# Mutating a nanobody against reactive intermediate/imine deaminase

The target, reactive intermediate/imine deaminase: MPGTESHSSPSRGVVSTPRAPKAIGPYSQGIKAGDFLFTAGEAGVDPASGKLVEGGITAQTRQALENIRAILEAAGSSLRSVVKCGVFLADLADFQAMNAVYAEFFPADKGPPARTTVQAAKLPMSALVEIDAVVLLA

The starting nanobody: QVQLVESGGGLVQSGDSLRLSCTASGRTVSKDDLGWYRQAPGKRRELVADIDDDGRTTYADSVKGRFTISRDNTKDTVYLQMNSLKPEDTAVYYCNALDPGTRDNYWGKGTQVTVSS

Structure prediction before any mutation:
């Protein structure tokens, strides 16, 4: 509607929630920019304790994706709107175990997001996995 | 022609309940992801709740514990039970259906919910 059009620049907003790990550096948990939301990379960190969860790659992948989910919910979005994920593994030998958990959040038969998966030289906190997401907002 | 038609909106007082319904025609939505979004004046449309074809639900933080989404696939209908309404819930509420395979979105025209203090 022309009468409701803002004269300001495209919107940019910070997303923050206590349901995801507190930022440990100069970054935001999420940034809305125009029609998109970008999340920080999320490791398998328990938001309450600030520590990596026990249970290896399976537990850490689940927690990383739950942290992303929390950021999305704080932004008025959900996993159904994710269009791209980046997955960073400490060791690509964990690819199949990571995938098994990932598929619970992004089922293969429901148009899952685009994805890049790589092995990193080292992840913060010696995490086994880190995941980020790009979201198309409603 | 696919249409989603919302009903059940209105003016209520803080603390009241409302039930919204949305019925699809021109498409069977039993395999779709269904959802409710809302838009307050001057704000971006935001997710309220969604429900997939397996019955898994997601809720916005602001409505958890107060709102419940459900579906009746035999009627191609999705519902939103809204309890303990607050003035902050005032918005136009939109029904959405998402074909998970094609990612096609279908939107209703919306129904106004107004909660007075």
């Amino acid at each position: 509607m022309p009468g409701t059009e803002s004269h300001s620049s495209p919107s940019r907003g910070v997303v923050s929630t206590p349901r995801a790990p507190k930022a440990i550096g100069p970054y935001s948990q999420g940034i809305k920019a125009g029609d998109f939301l970008f999340t920080a990379g999320e490791a398998g960190v328990d938001p309450a304790s600030g520590k990596l969860v026990e249970g290896g790659i399976t537990a850490q992948t689940r927690q990383a994706l739950e942290n992303i989910r929390a950021i999305l919910e704080a932004a008025g979005s959900s996993l159904r709107s994710v269009v791209k994920c980046g997955v960073f593994l400490a060791d690509l030998a964990d690819f199949q175990a990571m995938n098994a958990v990932y598929a619970e959040f992004f089922p293969a038969d429901k148009g899952p997001p685009a994805r890049t998966t790589v092995q990193a030289a080292k992840l913060p906190m010696s995490a086994l996995v880190e995941i980020d997401a790009v979201v198309l907002l409603a | 022609q696919v249409q989603l038609v919302e009903s059940g909106g209105g003016l209520v007082q803080s603390g009241d309940s409302l039930r919204l319904s949305c019925t699809a025609s021109g498409r069977t939505v039993s395999k779709d992801d269904l959802g409710w979004y809302r838009q307050a004046p001057g704000k971006r449309r935001e997710l309220v709740a969604d429900i997939d074809d397996d019955g898994r639900t997601t809720y916005a933080d602001s409505v958890k514990g107060r709102f419940t989404i459900s579906r009746d696939n035999t009627k191609d209908t999705v519902y939103l039970q809204m309890n303990s309404l607050k003035p902050e819930d005032t918005a136009v509420y939109y029904c959405n259906a998402l074909d998970p395979g094609t990612r096609d979105n279908y939107w209703g025209k919306g129904t106004q919910v107004t909660v007075s203090s």

The site spans helices and loops. The nanobody's CDR2 and CDR3 loops meet the target's positively charged Arg80 and Lys110, while its framework reaches target residues including Arg19, Asp35, Glu73 and Ala138. Numbering is sequential along each chain and follows no antibody scheme. All structures and outcomes here are computed predictions, with no binding measured.

## D53Y

Asp53 in the binder's CDR2 forms a salt bridge with target Lys110. What happens when it becomes tyrosine?

The variant scores far below the starting design. It has no reliable modelled pose, so the lost charge pairing is only a plausible cause.

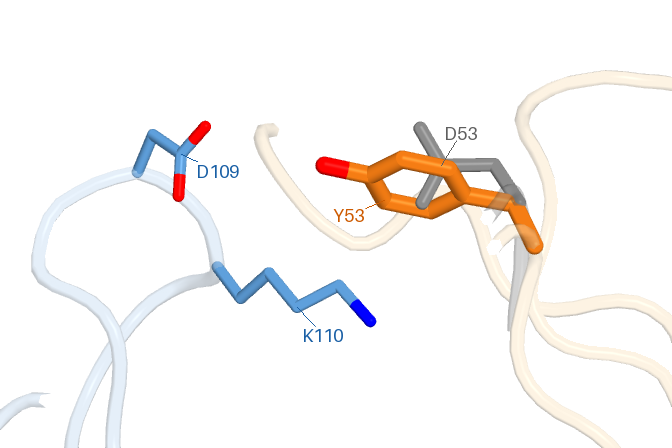
D53Y is shown near target Asp109 and Lys110, with the old side chain gray, the new one orange and target residues blue. Only one of the repeated predictions is pictured each time, with dashes for its possible hydrogen bonds; some don't hold up in repeat predictions, and the text doesn't count them.

## D52E and R56Y

In CDR2, Asp52 also pairs with target Lys110, and Arg56 grazes target Glu104. How do glutamate at 52 and tyrosine at 56 fare?

Together they are predicted to be harmful, and the start remains the running best. The binding geometry is uncertain, and neither mutation can be blamed alone.

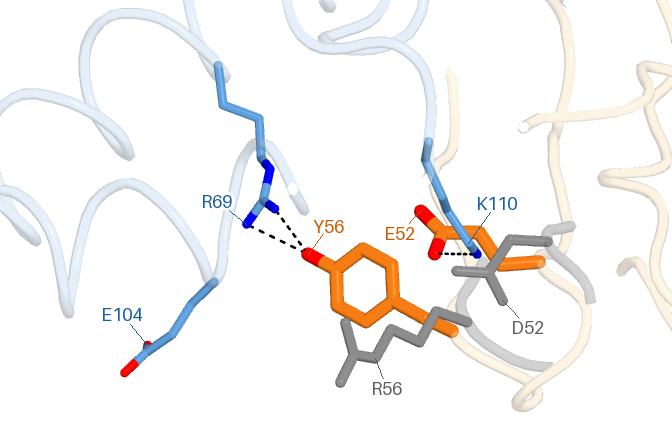
D52E and R56Y appear with target Arg69, Glu104 and Lys110.

## D33N and L98F

Asp33 in CDR1 brushes target Arg80 and Lys110, while Leu98 in CDR3 rests against that arginine. What if they become asparagine and phenylalanine, respectively?

This variant is expected to be a much weaker binder than the start. No dependable pose emerges; lost charge, added bulk or both could be responsible.

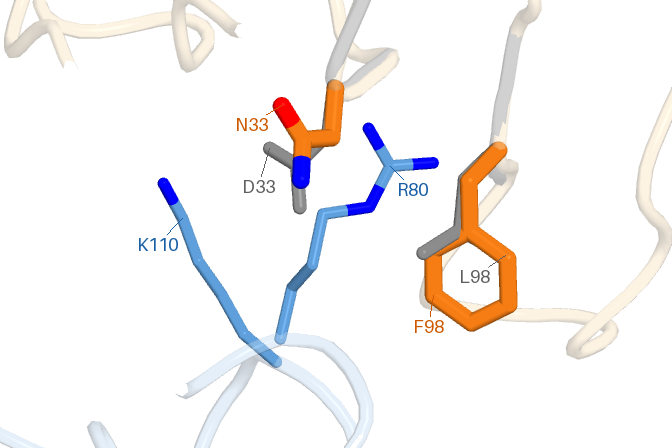
D33N and L98F are laid onto the earlier design's pose beside target Arg80 and Lys110.

## G35F

Gly35 in CDR1 lies just within reach of target Arg80. What does phenylalanine do here?

It scores far below the running best. The nanobody cannot be placed with confidence, perhaps because a large ring does not fit where there was no side chain.

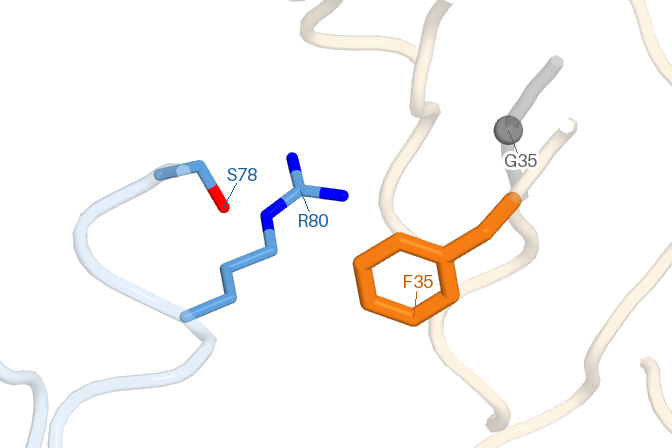
G35F is drawn with target Ser78 and Arg80.

## R103W

Arg103 in CDR3 hydrogen-bonds to the target backbone at Arg80 and Lys110. How does tryptophan compare?

The mutation is predicted to be very harmful. No trustworthy pose is available, but a rigid ring probably cannot reproduce the bonds made by arginine's long, flexible side chain.

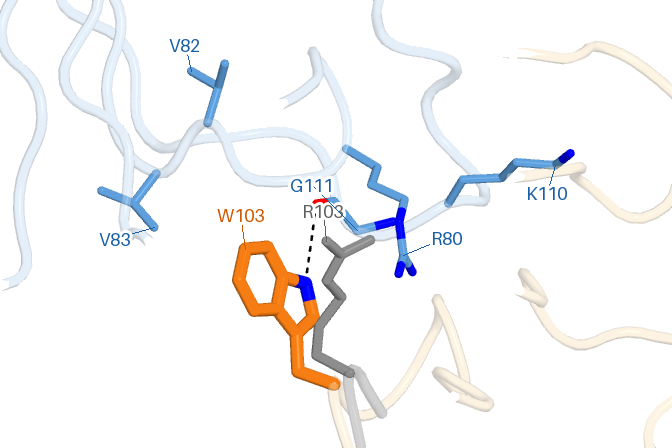
R103W appears among target Arg80, Val82, Val83, Lys110 and Gly111.

## T58S and P100A

Thr58 in CDR2 sits against target Glu73 and Ser78. Pro100 in CDR3 leans on target Lys110 and shares a backbone hydrogen bond with target Gly111. What follows from serine at 58 and alanine at 100?

The pair scores far above the start and becomes the running best. Ser58 hydrogen-bonds to target Glu73, while Ala100 keeps the lysine contact, without the backbone bond in this model. The new polar contact or a less constrained CDR3 may explain the gain, but their shares cannot be separated.

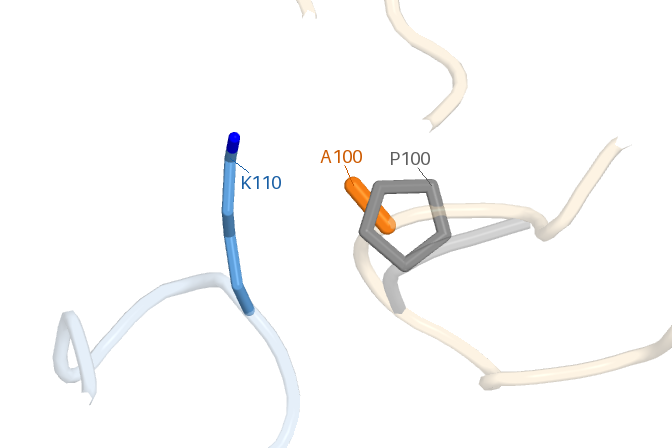
P100A is shown beside target Lys110.

## A100H

The binder's new Ala100 lies against target Lys110. What is the effect of histidine there?

The result is expected to be a weaker binder than the running best. His100 still touches the lysine, and binder Asp61 gains a hydrogen bond to target Thr17, so the contacts do not explain the drop.

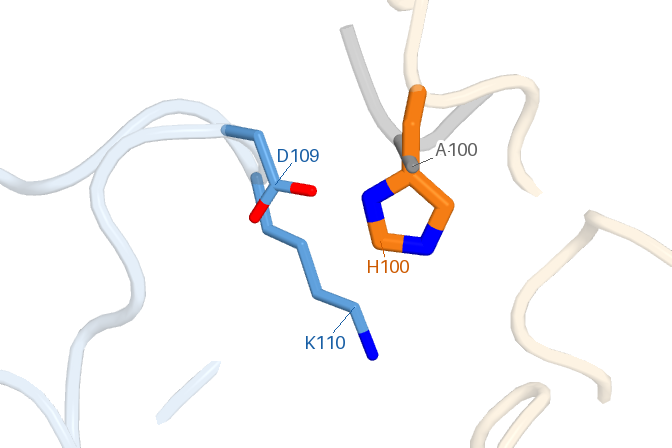
A100H is drawn with target Asp109 and Lys110.

## N96H

Asn96 in CDR3 hydrogen-bonds to target Arg80. What if histidine takes its place?

The variant scores below the running best. His96 makes no consistent target contact, binder Ser58 loses its bond to target Glu73, and binder Leu98 comes away from target Arg80. The ring seems to suit this arginine poorly, with effects that spread across the interface.

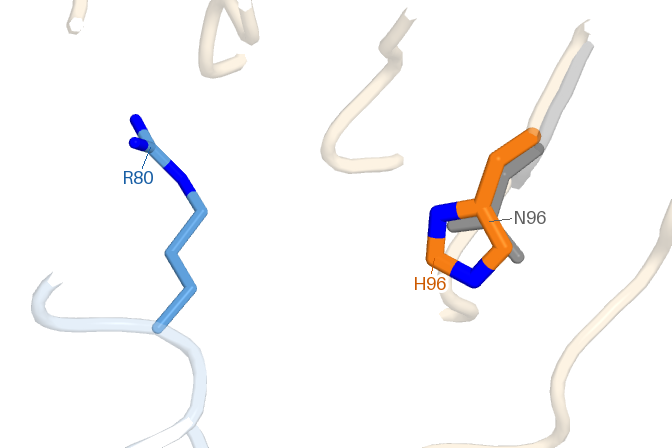
N96H appears next to target Arg80.

## G101P

Gly101 in CDR3 only skims target Asp109 and Gly111. How does proline fare?

It is predicted to be helpful, and joins T58S and P100A in the running best. Pro101 makes only glancing contact with those residues and target Lys110. Since proline restricts the backbone, the benefit may come from holding the loop in a suitable shape.

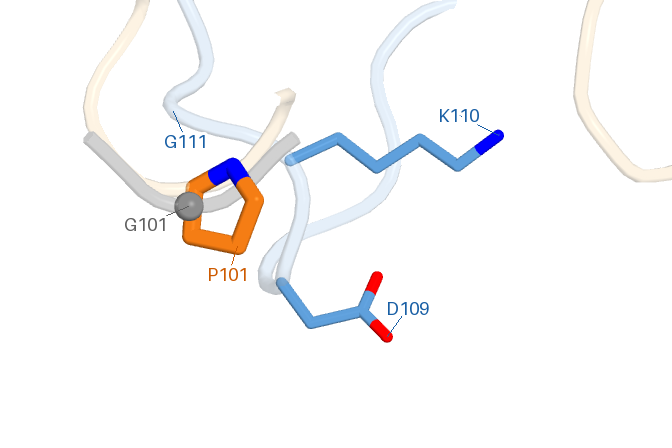
G101P is shown with target Asp109, Lys110 and Gly111.

## S58N

The binder's Ser58 hydrogen-bonds to target Glu73. What happens with asparagine, another polar residue?

This variant scores far below the running best. Asn58 hardly meets the glutamate, and binder Asp61 loses its backbone hydrogen bond to it. Serine's short hydroxyl side chain apparently fits a spacing that the longer amide does not.

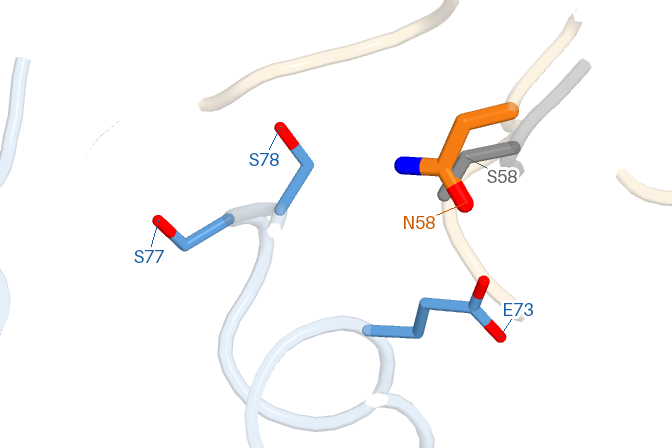
S58N is drawn beside target Glu73, Ser77 and Ser78.

## D53Y with Ser58, Ala100 and Pro101

Binder Asp53 still forms its salt bridge with target Lys110. What does tyrosine do in this background?

The mutation is again predicted to be harmful, though by a smaller margin. Tyr53 lies against the lysine and hydrogen-bonds to target Asp109, while binder Arg56 gains a bond to the backbone of target Glu104. These additions seem not to repay the lost charge pair.

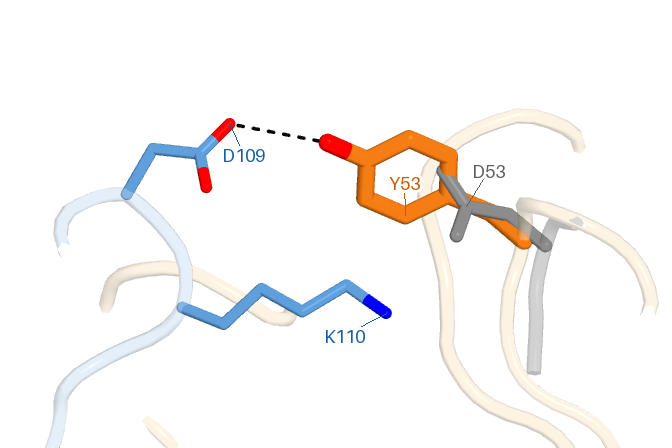
D53Y appears with target Asp109 and Lys110.

## R103K

Binder Arg103 bonds to the backbone of target Arg80 and Lys110 and rests on target Gly111. How does lysine, with the same charge, compare?

The lysine variant is expected to be a weaker binder. It keeps the same contacts, which leaves the result unexplained, although arginine's broad, flat tip may offer better hydrogen-bond geometry.

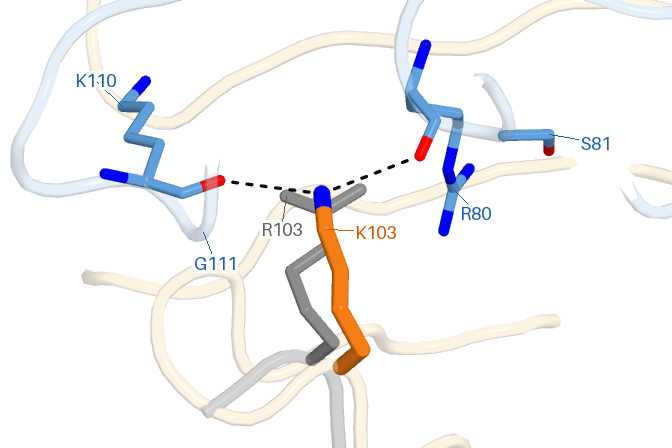
R103K is shown among target Arg80, Ser81, Lys110 and Gly111.

## D53Y and R56H

In CDR2, Asp53 pairs with target Lys110, whereas Arg56 now has no stable target contact. What if tyrosine at 53 comes with histidine at 56?

The combination scores below the running best. Tyr53 again hydrogen-bonds to target Asp109 and leans on the lysine, while His56 finds no lasting partner. Every D53Y variant gives up the salt bridge, making that the likely common cause.

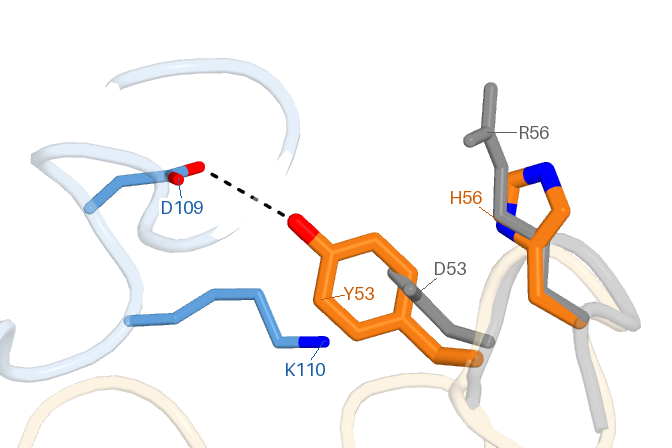
D53Y and R56H are drawn with target Asp109 and Lys110.

## N96D

Binder Asn96 hydrogen-bonds to target Arg80. What comes of changing it to aspartate?

This variant is expected to be a stronger binder, and N96D is carried into the running best. Asp96 forms a salt bridge with the arginine. That same target residue gains a hydrogen bond with the backbone of binder Asp33 and recovers the salt bridge with binder Asp50 seen at the start. Unlike histidine, aspartate adds a complementary charge while keeping asparagine's shape, which probably explains the difference.

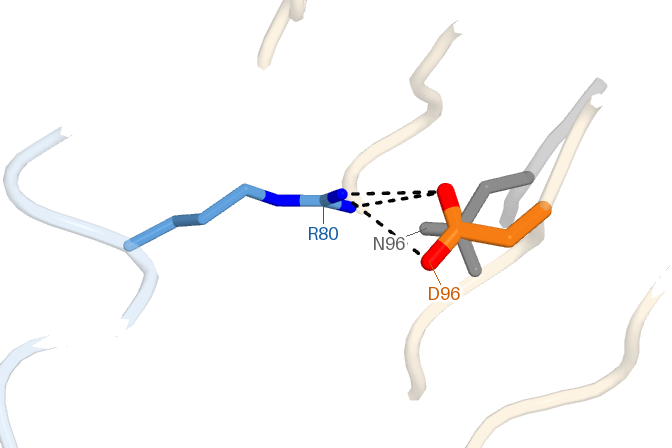
N96D appears beside target Arg80.

## A100V

In the running best, Ala100 touches target Lys110 and has a backbone hydrogen bond with target Gly111. What does valine do here?

It is predicted to be very harmful. Val100 keeps the lysine contact but loses the backbone bond, and binder Asp33, Tyr37 and Leu47 lose contacts with target Arg80. Taken with A100H, this suggests that larger side chains projecting from this position disturb how the loop sits.

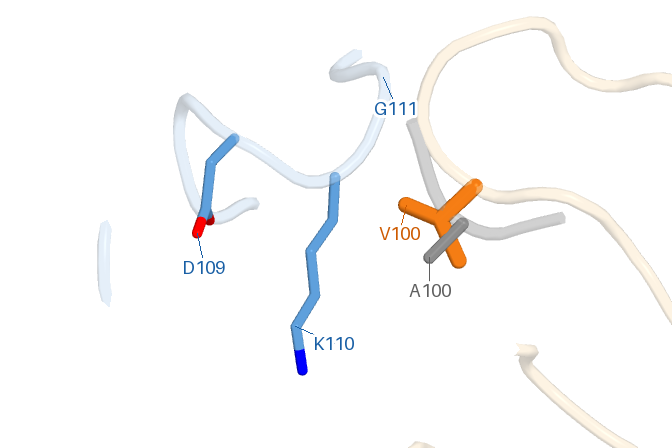
A100V is shown with target Asp109, Lys110 and Gly111.

## I51P

Ile51 in CDR2 makes no persistent contact with the target. What happens when it becomes proline?

The variant scores below the running best. The nanobody shifts, bringing Pro51 against target Arg80 and adding contacts that include a salt bridge from binder Asp52 to target Arg69. However, binder Tyr37 and Leu47 lose their hold on target Arg80, and binder Asp53 loses its bridge to target Lys110. Proline may distort the backbone that positions CDR2.

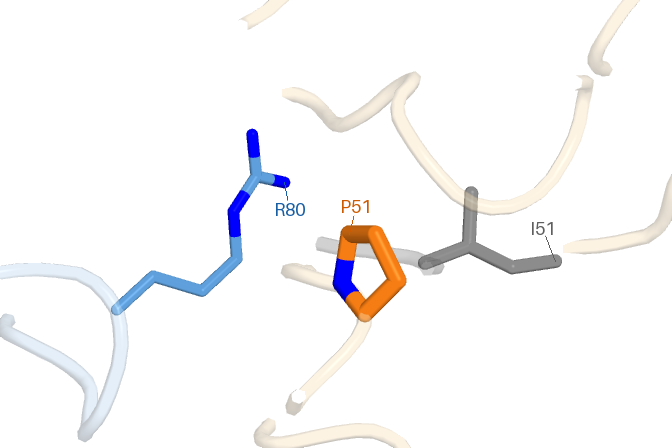
I51P is drawn next to target Arg80.

## T58S, N96D, P100A and G101P together

The best design overall carries these four mutations and scores far above the start, with a confidently predicted interface.

Its sequence: QVQLVESGGGLVQSGDSLRLSCTASGRTVSKDDLGWYRQAPGKRRELVADIDDDGRTSYADSVKGRFTISRDNTKDTVYLQMNSLKPEDTAVYYCDALDAPTRDNYWGKGTQVTVSS

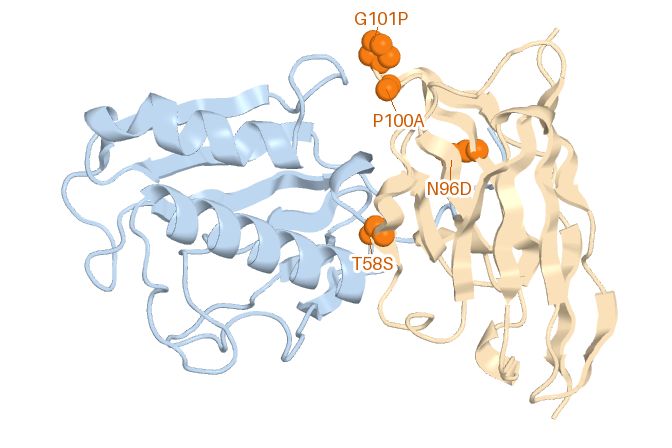
The whole final complex shows the target in pale blue and the binder in pale orange, with side chains that differ from the start as orange spheres.

## What does this target want from a binder?

The predictions favor short acidic side chains around the target's positive charges: binder Asp50 and Asp96 at Arg80, and binder Asp52, Asp53 and Asp54 at Lys110. Binder Tyr37, Leu47 and Leu98 further enclose the arginine. At binder position 103, which bonds to the target backbone, arginine is preferred over lysine or tryptophan.

The framework also carries part of the modelled interface, with binder Arg44, Asp61 and Lys64 pairing with target Asp35, Arg19 and Glu73, respectively, though no variant tests these positions.

Elsewhere on the binder, the predictions favor a small hydroxyl at 58 facing target Glu73, alanine at 100 against target Lys110, and proline at 101. They disfavor aromatic rings at binder positions 35, 53, 96, 100 and 103, as well as valine at 100, asparagine at 58 and proline at 51. Matching charge and keeping a close fit appear to matter more here than adding bulk.